User: A valine on one strand of my target, a fibronectin type-III domain of the human collagen alpha-1(VII) chain, meets two helices of a 70-residue minibinder. What surrounds it?

Target: PVTDLQATELPGQRVRVSWSPVPGATQYRIIVRSTQGVERTLVLPGSQTAFDLDDVQAGLSYTVRVSARVGPREGSASVLTVRREPET

Starting binder: SFDLEALLDRFGFSPEKRAVLRALYEELLRAMGERGARQNIYIIMRNFAETGRSREEIEEFLRDIREAFQ

In silico complex, binder last:
């Protein structure tokens, strides 16, 4: 499984999702789902261990599932919940 | 609408990289449909451009995608 799955808030309603490289990973598979049910699927090269999630609406929760594929094998997904608080 | 050639131009990929990226987009279309492929290829191309990935590295990813979505 993927380790150190983290989210960092960025300007412009963006969140950077990052994780530690998985030795031998050839691909990472990402599923992002909001509380409104919208799902985004991404596949990234094994050399990419971060991406920027844009259009992150304040007050919504997003689940981010990341799994690594090493050759023909796909490991278990790690899950992170992201919520950007409204400004007050 | 979506214009793959315009994206390839915007990121400035060499002709040999463009050929590989076009093939990659075709594989993504088969695997996840048009909406998913459009979003995914943009994120991948941006990363490849920012990190200076070689044609060989991009071809390796294409091979991995083909194997993953058999």

Advisor: That is target Val43. The binder's Phe61, Ile65 and Phe69 gather around it from helix 4, while Asn40, on helix 3, hydrogen-bonds to its backbone. All structures and outcomes here come from computation rather than measurement. Each round is compared with the reference, the best design so far.

User: Round 1 puts leucine in place of Phe61, aspartate in place of Glu67 and isoleucine in place of Phe69. What happens?

Advisor: Phe61 covers target Val43, Leu44 and Pro45, Glu67 grazes target Arg69, and Phe69 meets target Arg29 and Val43. Predicted binding is much weaker, and the binder cannot be placed reliably. Losing two aromatic rings may matter, but no replacement is isolated.

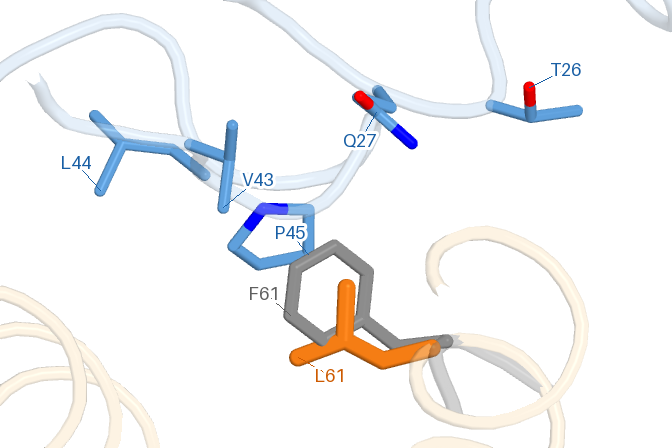
Leucine (orange) in place of Phe61 (gray), overlaid on the earlier pose, with target Val43, Leu44 and Pro45 in blue. Each close-up shows one of several predicted models, with close polar atoms joined by dashes; the text goes by what most predictions agree on, which may be fewer bonds.

User: What about methionine in place of Ala68?

Advisor: This helix 4 alanine only brushes target Gln27 and Arg69. The replacement weakens predicted binding. Methionine reaches target Val43, which leaves the loss unexplained.

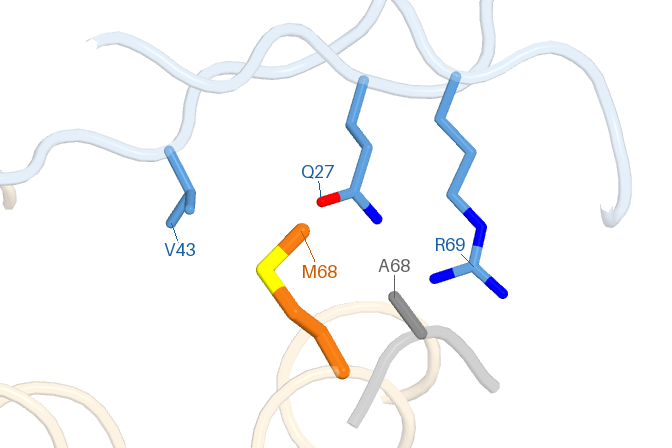
Methionine in place of Ala68, near target Gln27, Val43 and Arg69.

User: And tyrosine in place of Phe61?

Advisor: The original ring lies across target Val43, Leu44 and Pro45. Predicted binding becomes far weaker, with no dependable pose. The added hydroxyl may be hard to accommodate there.

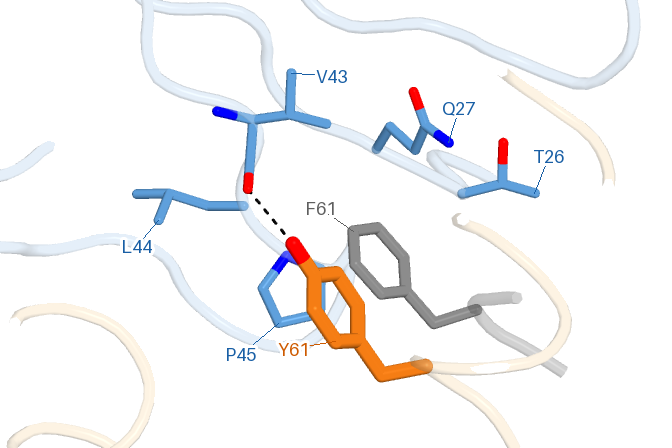
Tyrosine in place of Phe61, near target Val43, Leu44 and Pro45.

User: Round 4 has lysine in place of Arg46, histidine in place of Asn47 and asparagine in place of Asp64.

Advisor: On helix 3, Arg46 sits near the similarly charged target Arg14, and Asn47 contacts target Gln48. Asp64, on helix 4, skims target Thr26 and Gln27. Predicted binding is stronger, and this becomes the reference. His47 keeps the Gln48 contact and hydrogen-bonds to target Ser47, Lys46 just reaches target Asp52, and Asn64 remains marginal. Less repulsion and the new bond could both help, though their effects cannot be separated.

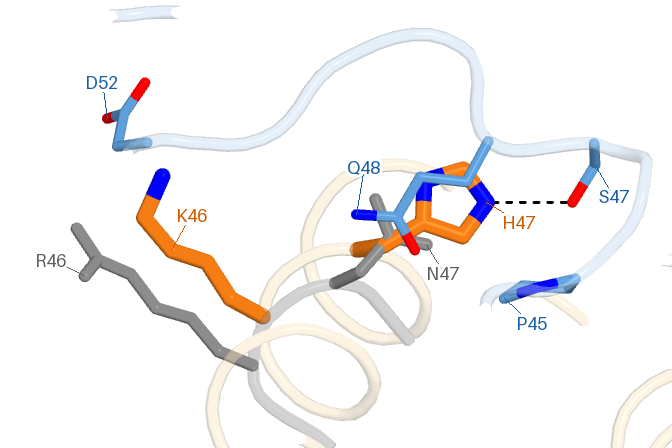
Histidine in place of Asn47 and lysine in place of Arg46, near target Ser47, Gln48 and Asp52.

User: How does glutamine in place of Asn40 fare?

Advisor: Asn40 rests against target Leu42 and bonds to the Val43 backbone. Predicted binding comes out much weaker. Glutamine keeps both contacts, but binder Ala68 leaves target Arg69, and Lys46 nears target Arg16, a like charge. The longer side chain perhaps keeps its bond by displacing the binder.

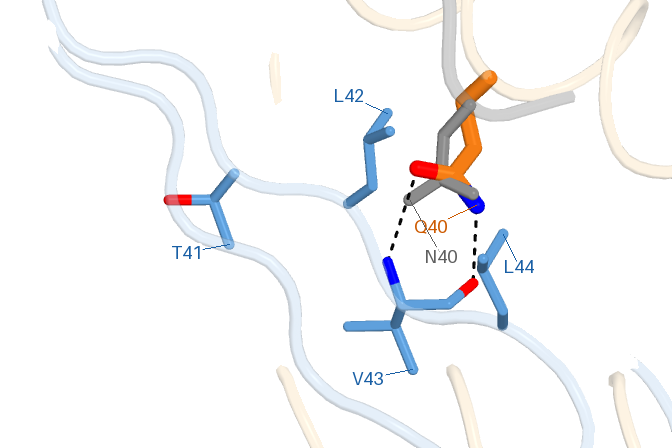
Glutamine in place of Asn40, near target Leu42 and Val43.

User: What does tyrosine in place of Phe61 do in this reference?

Advisor: Phe61 still spans target Val43 to Pro45. The result is weaker predicted binding. Tyrosine hydrogen-bonds to the Val43 backbone, and binder Asn40 to that of target Thr41, but Ile43 loses target Phe51 and Ala68 loses target Arg69. The new bonds apparently do not repay the lost packing.

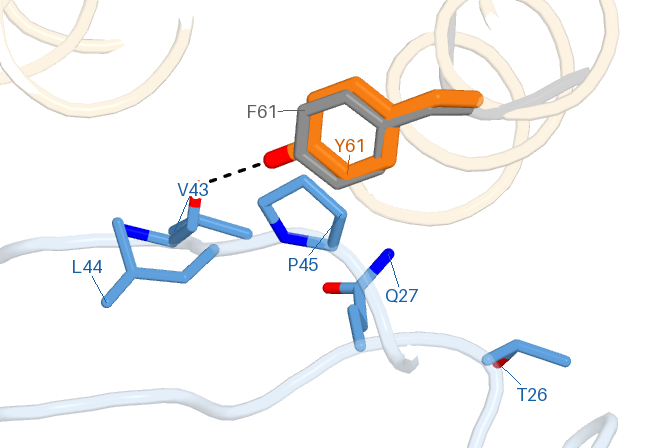
Tyrosine in place of Phe61, beside target Gln27, Val43 and Pro45.

User: Round 7 puts leucine in place of Ala68.

Advisor: Ala68 now lies against target Arg69. Predicted binding is about the same, so alanine stays. Leucine adds contact with target Val43, to no evident benefit.

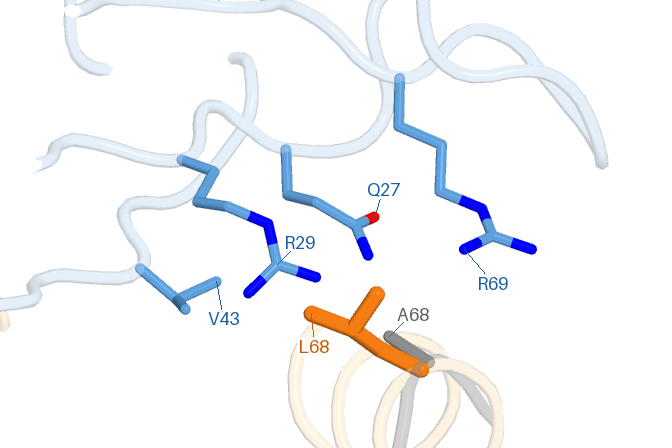
Leucine in place of Ala68, near target Val43 and Arg69.

User: And tryptophan in place of Phe69?

Advisor: Phe69 leans on target Val43. Predicted binding hardly changes, and the reference stands. Tryptophan only grazes target Arg29 and Val43, while binder Asn64 gains contact with target Thr26, possibly compensating.

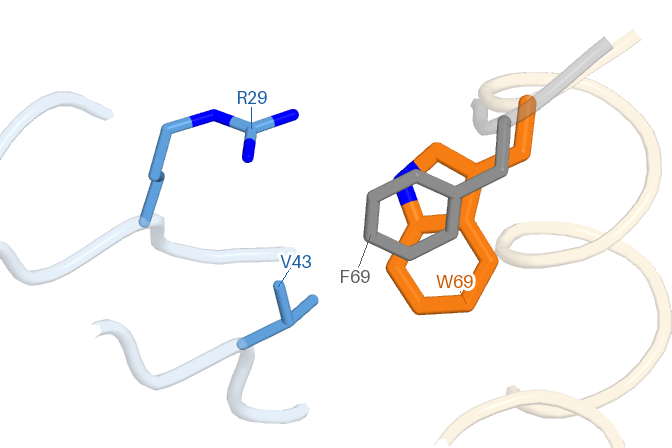
Tryptophan in place of Phe69, near target Arg29 and Val43.

User: What comes of phenylalanine in place of Gln39?

Advisor: Gln39, on helix 3, lightly contacts target Arg40 and Leu42. Predicted binding stays level, so glutamine remains. The ring settles against both, and hydrogen bonds form elsewhere with target Thr41 and Gln27, but binder Ala68 loses target Arg69. These changes may cancel.

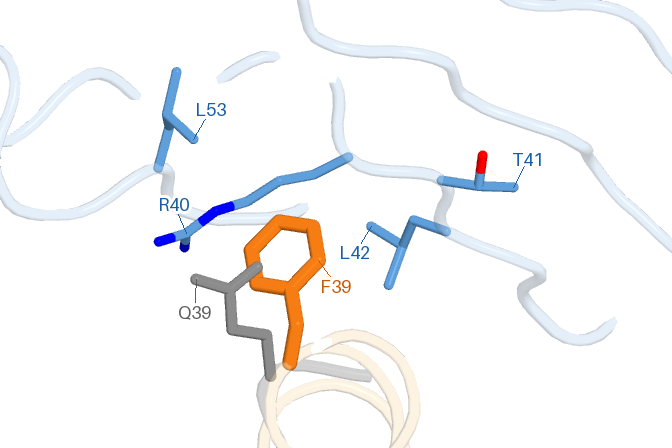
Phenylalanine in place of Gln39, near target Arg40 and Leu42.

User: Round 10 has tryptophan in place of Phe61.

Advisor: Phe61 occupies the patch formed by target Val43, Leu44 and Pro45. With tryptophan, predicted binding is far weaker. It keeps those contacts and reaches target Gln27, while binder Ala68 parts from target Arg69. The larger ring may nudge helix 4 out of position.

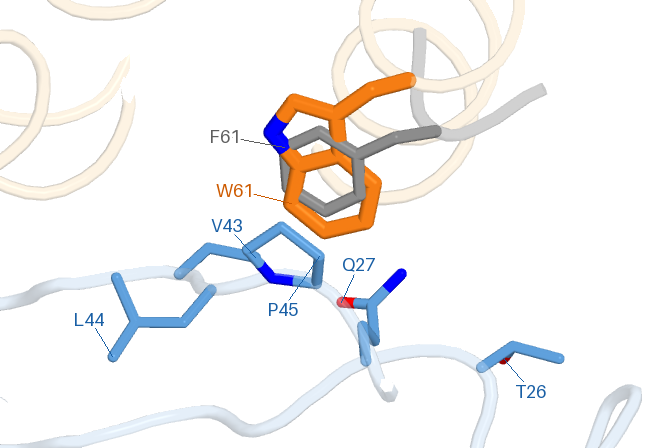
Tryptophan in place of Phe61, near target Gln27, Val43, Leu44 and Pro45.

User: What about methionine in place of Ala68, on the current reference?

Advisor: Alanine's contact here is target Arg69. This time predicted binding is stronger, and Met68 is carried forward. It spans target Val43 and Arg69, and binder Asn64 gains a backbone hydrogen bond with target Gln27, although Arg35 approaches the positive target Arg40. Leucine reaches the same pair without benefit, and methionine hurts in round 2, so the gain probably depends on both its flexible shape and the round 4 replacements.

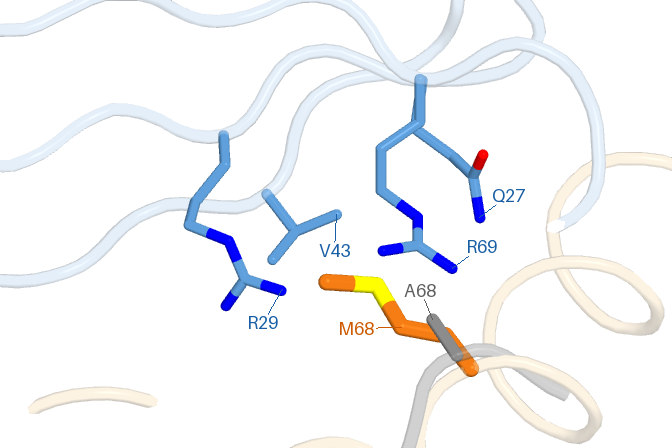
Methionine in place of Ala68, beside target Gln27, Arg29, Val43 and Arg69.

User: And aspartate in place of Gly36?

Advisor: This helix 3 glycine has no consistent target partner. Predicted binding strengthens, and Asp36 joins the reference. It lies against target Arg40 and hydrogen-bonds to the Thr41 backbone. Binder Arg35, Gln39 and Met68 gain packing with target Arg40, Leu42 and Gln27 respectively, while binder Phe61 and Asn64 release Gln27. A carboxylate plausibly suits this spot by gripping the strand and tempering the nearby positive charges.

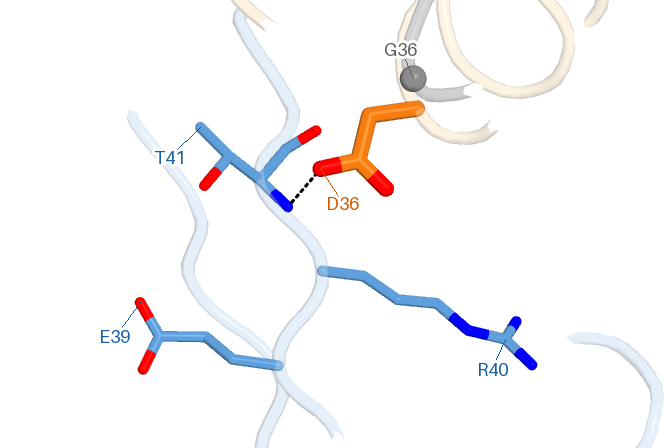
Aspartate in place of Gly36, near target Glu39, Arg40 and Thr41.

User: Round 13 puts phenylalanine in place of Ile43.

Advisor: From helix 3, Ile43 meets target Leu42 and Phe51. Predicted binding is weaker. The ring keeps both partners, but neighbouring binder Ile44 loses target Leu44 and Pro45, suggesting that the extra bulk disturbs the fit.

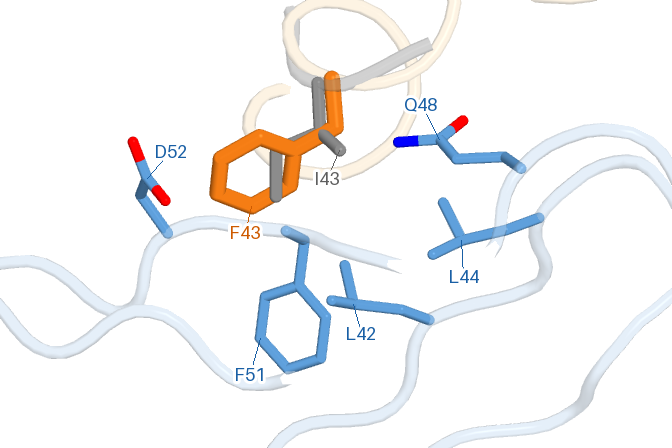
Phenylalanine in place of Ile43, near target Leu42 and Phe51.

User: What about leucine in place of Arg35, leucine in place of Phe61 and tyrosine in place of Met68?

Advisor: Arg35, on helix 3, bonds to the target's Glu39 backbone and lies along Arg40 despite their like charges. Phe61 covers target Val43 to Pro45, and Met68 meets target Gln27, Val43 and Arg69. Together the replacements make predicted binding much weaker. Leu35 has no lasting contact, Leu61 keeps only Pro45, and binder Gln39 and Ile44 lose their packing. Tyr68 contacts target Arg29 and Arg69 and hydrogen-bonds to Arg29 and Glu74. Lost hydrophobic coverage probably outweighs those bonds, though no single replacement can be blamed.

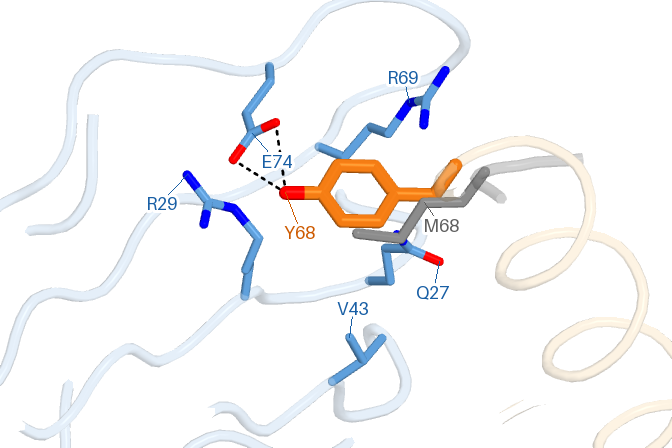
Tyrosine in place of Met68, near target Arg29, Arg69 and Glu74.

User: And threonine in place of Met32?

Advisor: Met32, on helix 2, only skims target Thr41 and Val43. Predicted binding weakens. Threonine makes no stable contact, and binder Ile44 loses target Leu44 and Pro45, so methionine may support the interface indirectly.

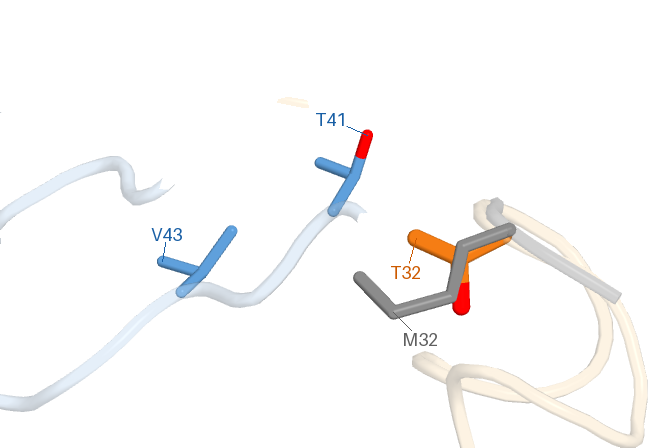
Threonine in place of Met32, near target Thr41 and Val43.

User: Round 16 has threonine in place of Ile44, alanine in place of Met68 and leucine in place of Phe69.

Advisor: Ile44 rests on target Leu44 and Pro45, Met68 on target Gln27, Val43 and Arg69, and Phe69 on Val43. The combination gives weaker predicted binding. Thr44 makes only glancing contacts, Ala68 keeps just Arg69, Leu69 disengages, and binder Arg35 loses its packing with target Arg40. Collectively, the smaller side chains likely bury too little surface.

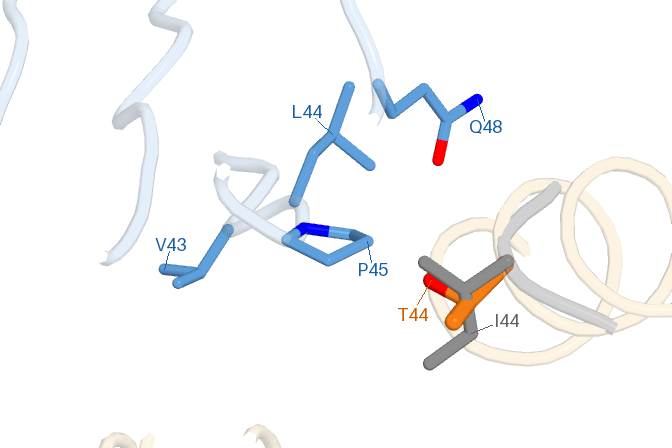
Threonine in place of Ile44, near target Leu44, Pro45 and Gln48.

User: How about histidine in place of Gln39, threonine in place of Ile44 and tyrosine in place of Phe61?

Advisor: Gln39 contacts target Leu42, while Ile44 and Phe61 share target Leu44 and Pro45, with Phe61 also on Val43. Predicted binding is weaker here too. His39 retains Leu42, Thr44 keeps only Pro45, and Tyr61 trades Val43 packing for a bond to its backbone and contact with target Gln27. Binder Asn64 also bonds to Gln27, but Lys46 loses the reference's salt bridge with target Asp52. Tyrosine's earlier results make it a suspect, without isolating it.

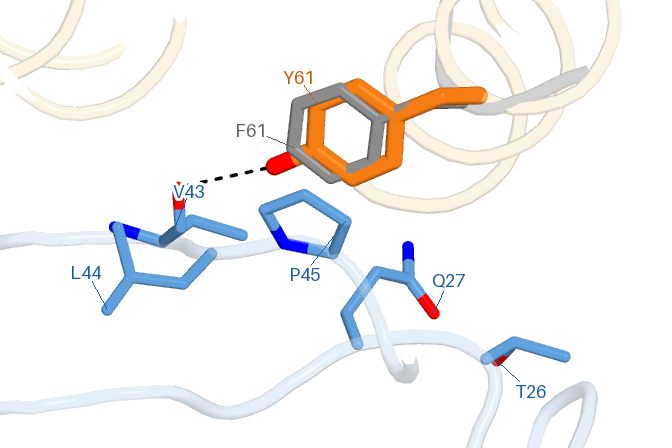
Tyrosine in place of Phe61, near target Gln27, Val43, Leu44 and Pro45.

User: And histidine in place of Phe61?

Advisor: Phe61 again starts on target Val43, Leu44 and Pro45. Predicted binding is essentially unchanged, so phenylalanine stays. Histidine keeps these contacts and hydrogen-bonds to the Val43 backbone, while contact with target Gln27 passes from binder Met68 to Asn64. The patch seems to tolerate polarity in a compact ring.

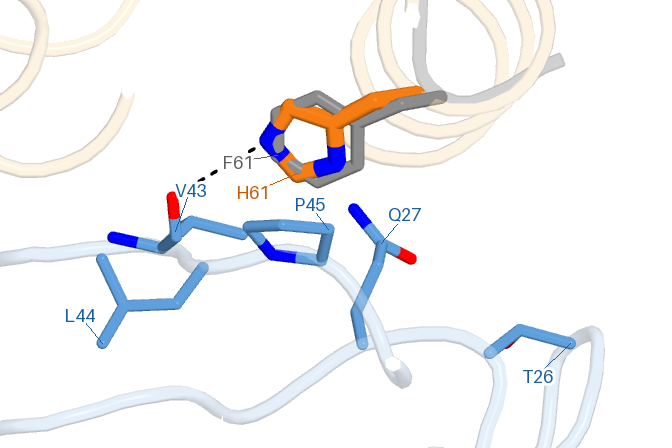
Histidine in place of Phe61, near target Val43, Leu44 and Pro45.

User: What does alanine in place of Arg53 do?

Advisor: This loop arginine now just brushes target Ser47. Predicted binding holds steady, and the reference is kept. Alanine has no regular partner, suggesting that the Ser47 contact contributes little. Binder Ile44 also loses target Leu44 and Pro45, so that loss alone may not explain rounds 13 and 15.

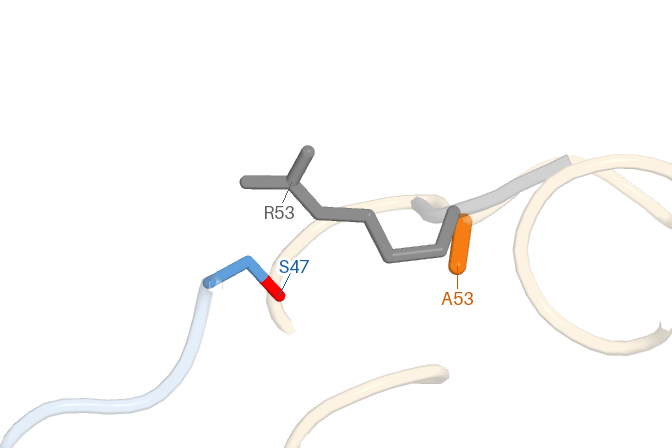
Alanine in place of Arg53, near target Ser47.

User: Which design is best overall?

Advisor: The round 12 reference, whose predicted binding is far stronger than the starting binder's. It carries Asp36, Lys46, His47, Asn64 and Met68, and its interface is modelled with confidence.

Final binder: SFDLEALLDRFGFSPEKRAVLRALYEELLRAMGERDARQNIYIIMKHFAETGRSREEIEEFLRNIREMFQ

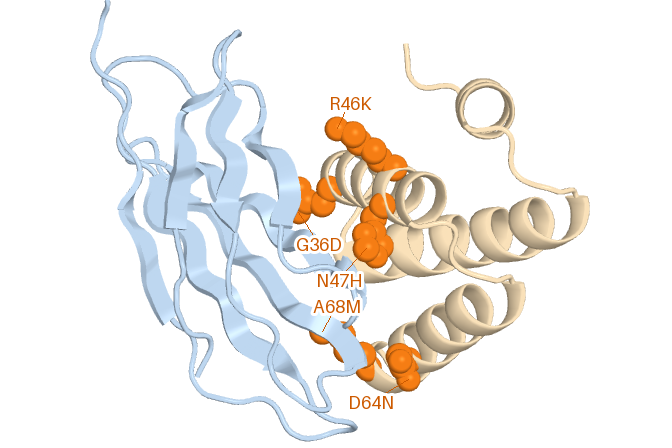
The final complex, with the target pale blue, the binder pale orange and side chains that differ from the start as orange spheres.

User: So what does this target want from a binder?

Advisor: The predictions favor hydrophobic cover over target Leu42 to Pro45, supplied by binder Ile43, Ile44, Phe48, Phe61, Ile65, Met68 and Phe69. Position 61 prefers a compact ring, phenylalanine or histidine, and methionine helps at 68 once Lys46, His47 and Asn64 are present. Short polar side chains, Asp36 and Asn40, hold the target backbone at Thr41 and Val43. At the edge, binder Lys46 and His47 pair with target Asp52 and Ser47, though their benefit is seen only as a group with Asn64.

The predictions disfavor tyrosine or tryptophan at binder position 61, glutamine at 40, phenylalanine at 43, threonine at 32, and shrinking several hydrophobic side chains together. An added contact or hydrogen bond seems to help only when the surrounding fit survives.